A nanobody against a plant ACB domain-containing protein

A tryptophan on a glutamate-rich helix marks the site where this nanobody meets its target, an ACB domain-containing protein from flowering plants (Mesangiospermae). All structures here are computed, and every verdict on binding is a prediction from a modeled interface, not a measurement.

Target: MASIDLPPPSNSKKSTDANENETPSLPWEEFEEFAEKAKTLPDTISNEDKLLLYGLYKQATVGPVTTGRPGIFNLKDRYKWDAWKAVEGKSKEEAMADYITKVKQLLEEASASTS

Starting nanobody: EVQLVESGGGLVQPGGSLRLSCAASGFTISDNSMSWVRQAPGKGLEWIGRIKEDGSTFYNPSLESLVTISRDNSKNTLYLQMNSLRAEDTATYYCARRRPSLRRPGYYYYYWGQGTTVTVSS

Backbone model:
Amino acid sequence: MASIDLPPPSNSKKSTDANENETPSLPWEEFEEFAEKAKTLPDTISNEDKLLLYGLYKQATVGPVTTGRPGIFNLKDRYKWDAWKAVEGKSKEEAMADYITKVKQLLEEASASTS
Amino acid sequence: EVQLVESGGGLVQPGGSLRLSCAASGFTISDNSMSWVRQAPGKGLEWIGRIKEDGSTFYNPSLESLVTISRDNSKNTLYLQMNSLRAEDTATYYCARRRPSLRRPGYYYYYWGQGTTVTVSS
Repeated sequence: MASIDLPPPSNSKKSTDANENETPSLPWEEFEEFAEKAKTLPDTISNEDKLLLYGLYKQATVGPVTTGRPGIFNLKDRYKWDAWKAVEGKSKEEAMADYITKVKQLLEEASASTS
Repeated sequence: EVQLVESGGGLVQPGGSLRLSCAASGFTISDNSMSWVRQAPGKGLEWIGRIKEDGSTFYNPSLESLVTISRDNSKNTLYLQMNSLRAEDTATYYCARRRPSLRRPGYYYYYWGQGTTVTVSS
């Protein structure tokens, strides 16, 4: 279970902030956050890494690819499809975790190359 | 005074549908990121999804086919539509206002509603 244990809001505290608490992101919230952060990755990341992120994202949010491989006239779509197909064996949760890990790695590498 | 009040919970048969409401007061829901979270008995919190200020939604992919989040800004009310309910969907359902923590990256301040209980039983 990837849930975080938080006190229920029905606790009978008397303060004006009784129903507000600070908590880490839940796992799918963290996934959404890193998907947004991935938009800040530099254009210099490899095409292989871009495709891996695409495949993991699709596997996490949609699940295994169910369409046929795009035709030869759609080479970009074929590369994307292949990347998604390559990760079809992962559960949505595994793909979510791998996506987060890979985005963190790429963000750290991008930060190191600009320092 | 900020207040979030969930309603619409109750007993429903497996395969049934239910729409939960979350009436907000003391702030404008369309100016905030709003979330639905549930807690099954004896379990931890499970994020269902959120609706951002611009109206875009993001769902826990394990639940996406079963749920839809919407809002009615004229009523300052958030909704959770749930379909094809199963026994494992029995839980207390909370709406929450979410703001990022300035002190701790990756942490958020959640202002929680009171919760409404959904029981899915044959």

Numbering is sequential along each chain and follows no antibody scheme. At the start, nanobody framework residues W47, N60 and P61 surround the target's tryptophan, W28. The nanobody's third binding loop, CDR3, runs beside target residues N19 to S25, pairing with them through backbone hydrogen bonds.

The first variant combines Y107R and Y108N in CDR3, and the predicted effect is positive. R107 keeps the tyrosine's contacts with target E22 and P24 but leaves T23. N108 retains the backbone bond to target T23 and trades contact with E33 for hydrogen bonds to S25 and E29. Elsewhere, nanobody R97 gains a salt bridge to target E20, while nanobody W112 loses its backbone bond to target N19. Added positive charge may suit this acidic stretch, though neither mutation can be credited alone. Both are carried forward.

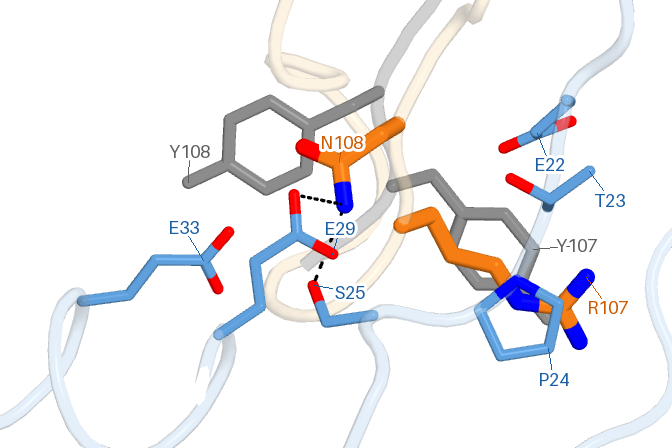
Y107R and Y108N beside target E22, T23, P24, S25, E29 and E33, with old side chains gray, new ones orange and target residues blue. Each close-up shows one of several predicted models, with close polar atoms joined by dashes; only those that persist from model to model count as bonds in the text.

F58L in CDR2 with Y111T in CDR3 is predicted to be very harmful relative to the best design so far. F58 rests against target F31 and E32, while Y111 covers target N19 and E20 and hydrogen-bonds to the backbone of S15. The variant has no reliable modeled pose, so lost aromatic packing is only an inferred cause.

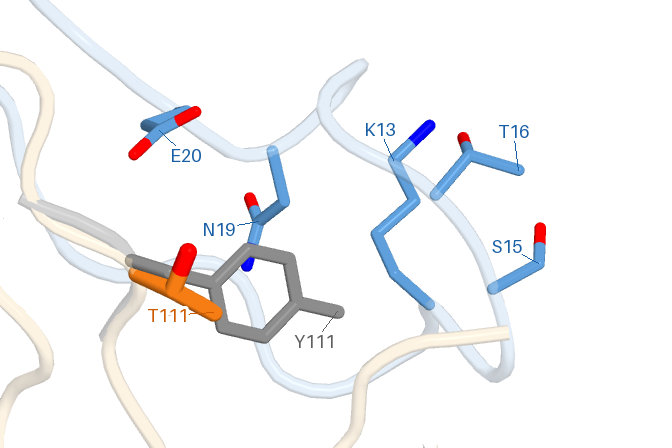
Y111T laid onto the earlier design's pose, near target S15, N19 and E20.

Together, the CDR3 mutations R99Y, G106T, R107N and N108Y are predicted to destabilize the complex greatly. They remove the charge that pairs R99 with target E20 and alter the residues lying along target E22 to S25. The new contacts cannot be placed, and the blame cannot be divided.

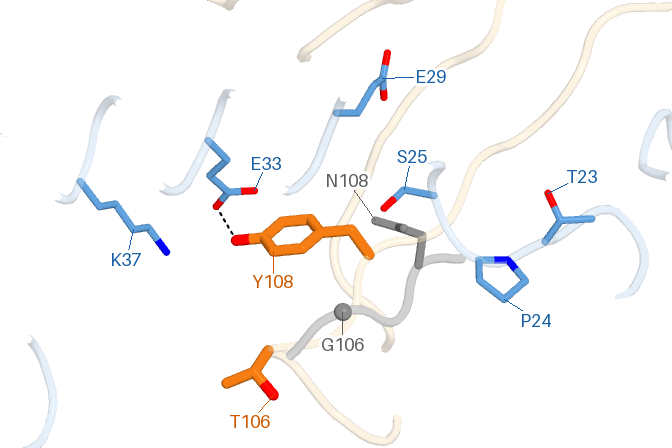
G106T and N108Y near target T23, S25, E29 and E33.

With R97H and G106F in CDR3, the nanobody is far less likely to bind, by the model. R97 forms salt bridges with target D17 and E20, and the backbone of G106 hydrogen-bonds to target S25. A mostly neutral histidine and a bulky phenylalanine could each disturb these interactions, but no dependable structure shows how.

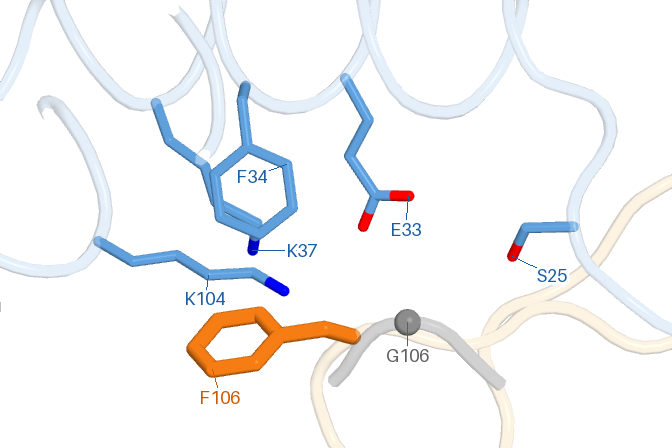
G106F near target S25, E33, F34 and K37.

N108Y alone is predicted to be deleterious. Restoring the starting tyrosine removes the amide that bonds to target S25 and E29, and the pose becomes uncertain. Since tyrosine fits here in the starting design, its value probably depends on its neighbors.

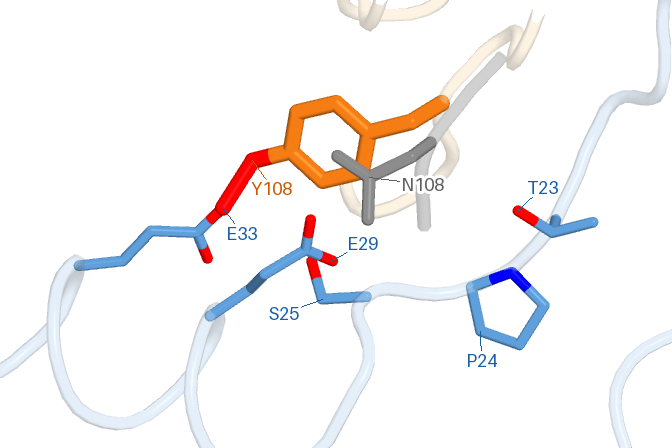
N108Y beside target T23, S25, E29 and E33.

For R107N alone, the predicted effect is strongly negative. Arginine stretches across target E22 and P24, whereas the asparagine variant cannot be positioned with confidence. The shorter side chain may offer too little surface to cover the proline.

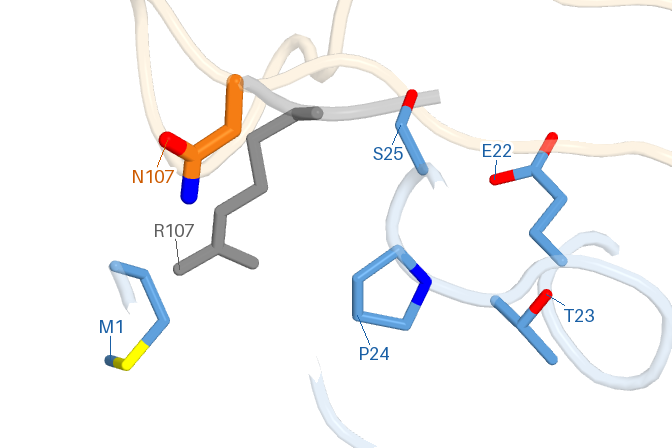
R107N beside target E22, T23 and P24.

N108Q is predicted to be harmful. Glutamine keeps the amide but carries it one carbon farther out. Its contacts are unresolved, although the extra length could spoil the geometry that lets asparagine bond to target S25 and E29.

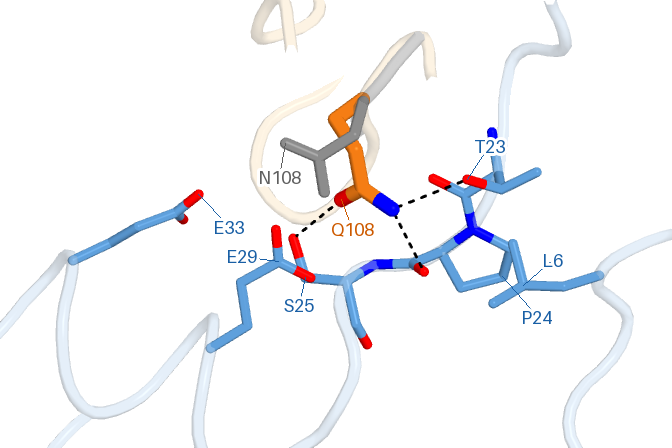
N108Q near target T23, S25, E29 and E33.

P105W, in CDR3, is predicted to destabilize the complex. The proline only grazes target K37 and the tryptophan has no trustworthy placement, so contacts do not explain the result.

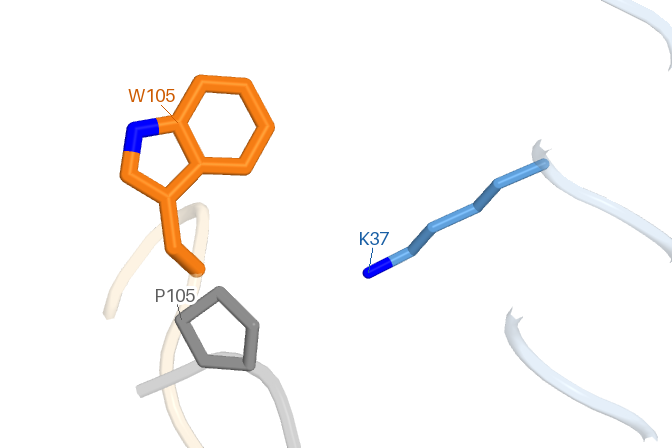
P105W laid onto the earlier design's pose, near target K37.

N108L is predicted to be highly deleterious. Leucine is close to asparagine in size, but its side chain cannot hydrogen-bond to target S25 or E29. No clear pose emerges, and a plausible reading is that this polar spot disfavors a pure hydrocarbon.

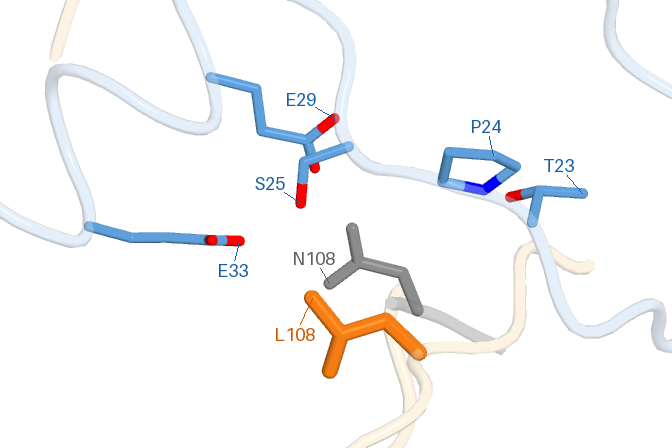
N108L laid onto the earlier design's pose, near target S25, E29 and E33.

R99H makes the nanobody less likely to bind, by the model. Histidine is shorter than arginine and usually uncharged, so it probably cannot maintain the salt bridge to target E20. The modeled complex is too uncertain to confirm this.

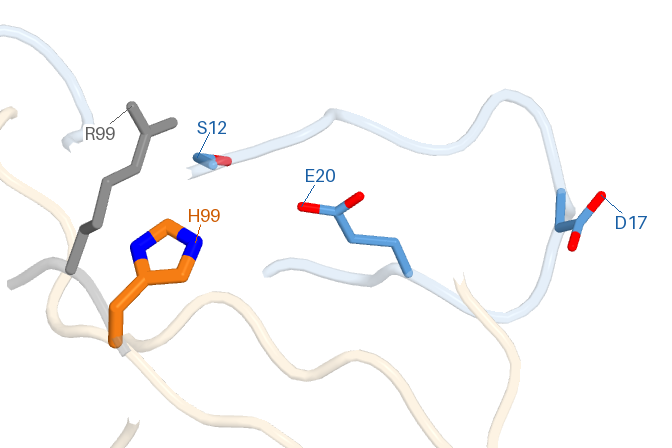
R99H near target S12, D17 and E20.

Pairing R50K in CDR2 with Y110F in CDR3 has a strongly negative predicted effect. R50 forms a salt bridge with target E32, while Y110 touches and hydrogen-bonds to target E29. Lysine keeps the charge with less reach, and phenylalanine keeps the ring without its hydroxyl. Either loss could matter, and the variant yields no reliable pose to distinguish them.

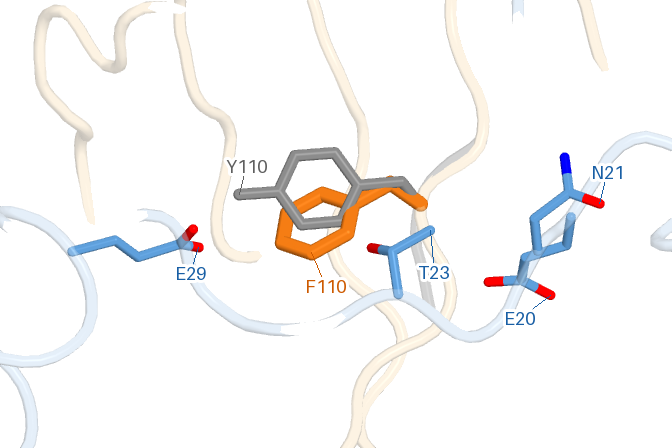
Y110F laid onto the earlier design's pose, near target N21, T23 and E29.

G106V is predicted to be deleterious. Glycine, having no side chain, brings its backbone close enough to bond with target S25. Valine's position is undetermined, but its branched side chain may crowd that approach or restrict the loop's shape.

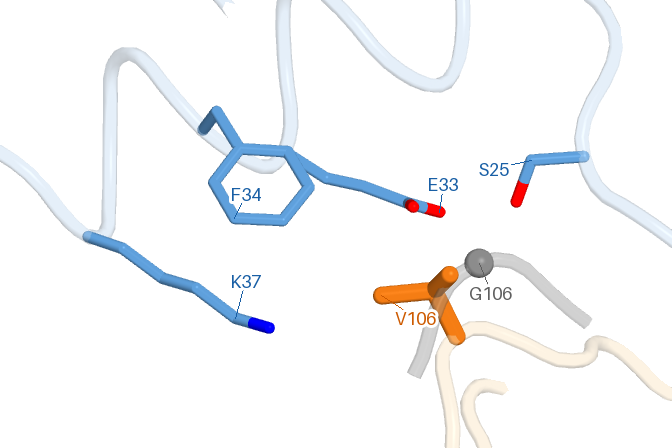
G106V near target S25, E33, F34 and K37.

R97N is predicted to be very harmful. A short, neutral amide cannot replace the arginine's salt bridges to target D17 and E20. With no settled pose for the variant, lost charge pairing is the likely explanation.

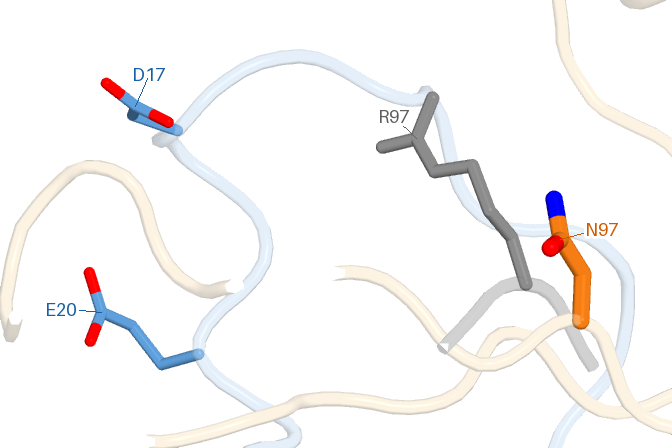
R97N beside target D17 and E20.

Y109R, in CDR3, is predicted to stabilize the complex. The tyrosine lies against target E20 and E22 without balancing their charge. Arginine keeps the contact with E22 and forms a salt bridge with E20, which plausibly accounts for the gain. Nearby, nanobody W112 gains hydrogen bonds to target N19 and N21, while nanobody Y111 loses its bond to target S15. Y109R joins R107 and N108 in the best design so far.

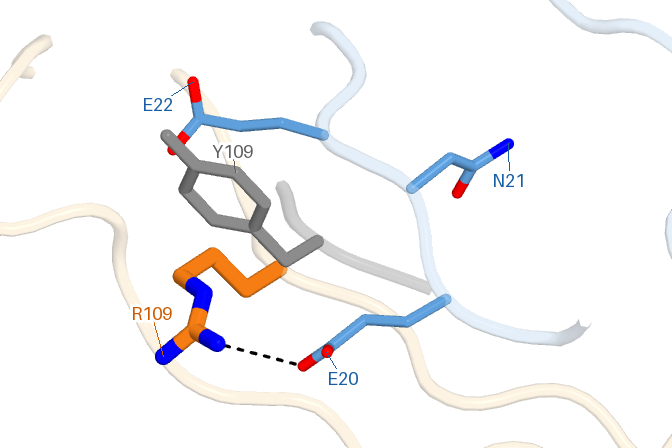
Y109R beside target E20, N21 and E22.

A variant with the CDR3 mutations R103G, R107Y, N108Y and Y110R is predicted to be beneficial. R110 keeps the backbone bond to target N21, replaces the tyrosine's hydrogen bond to E29 with a salt bridge, and adds bonds to T23 and the backbone of P24. Y107 covers target T23 and P24 but gives up E22. Y108 exchanges a hydrogen bond to target S25 for one to E33 and lies against S25, E29 and E33. Position 103 has no lasting target contact before or after. The framework gains hydrogen bonds to target E29, K92 and E93, while nanobody R98 loses its salt bridge to target E33. The contacts suggest a role for R110, but no variant isolates it. All four mutations are carried forward.

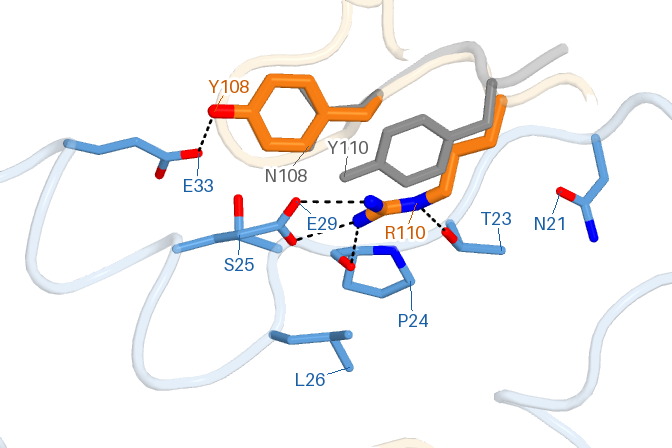
N108Y and Y110R among target N21, T23, P24, S25, E29 and E33.

R50H with R110Y is predicted to destabilize the complex severely. H50 scarcely reaches target E32, the arginine's former salt-bridge partner. Y110 keeps the backbone bond to target N21, but offers E29 only a hydrogen bond and drops the bonds to T23 and P24. The framework also loses some contacts with target L26, W28 and E29. Lost charge pairing at either position may be responsible.

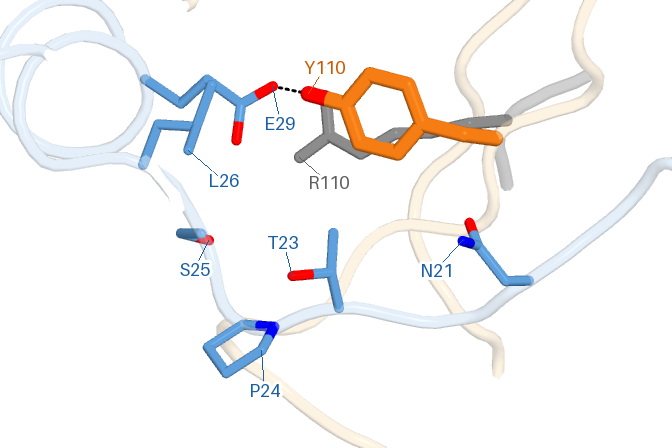
R110Y among target N21, T23, P24 and E29.

The best design overall therefore differs from the start by R103G, Y109R and Y110R, with tyrosine back at positions 107 and 108. By the model, it is far more likely to bind than the starting nanobody, and its interface is predicted with moderate confidence.

Final nanobody: EVQLVESGGGLVQPGGSLRLSCAASGFTISDNSMSWVRQAPGKGLEWIGRIKEDGSTFYNPSLESLVTISRDNSKNTLYLQMNSLRAEDTATYYCARRRPSLGRPGYYRRYWGQGTTVTVSS

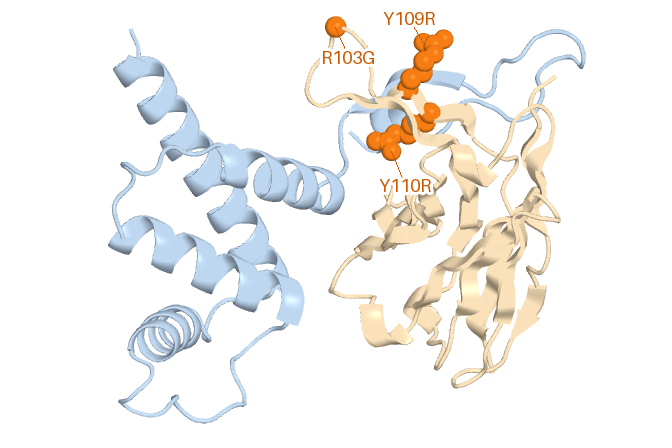
The whole final complex, with the target pale blue, the nanobody pale orange and side chains that differ from the start as orange spheres.

Against this target, the predictions favor a binder that pairs its backbone with target N19 to S25 and meets the surrounding acidic residues with arginine. In the final model, nanobody R97 and R109 engage target E20, with R109 also reaching E22. Nanobody R98 and R110 engage target E29, and nanobody R50 engages target E32. Arginine is also preferred to histidine at position 99. Packing comes from the nanobody's W47, F58 and P61 around target W28 and F31, and from its Y107, Y111 and W112 along the paired strand.

The predictions also favor proline at binder position 105, glycine at 106, a large side chain at 107, and a hydrogen-bonding one at 108 that suits its neighbors: asparagine beside R107, or tyrosine alongside Y107, R109 and R110. They disfavor shortening or neutralizing the salt-bridging arginines, adding bulk at 105 or 106, placing leucine or glutamine at 108, and removing the rings at 58 and 111 together.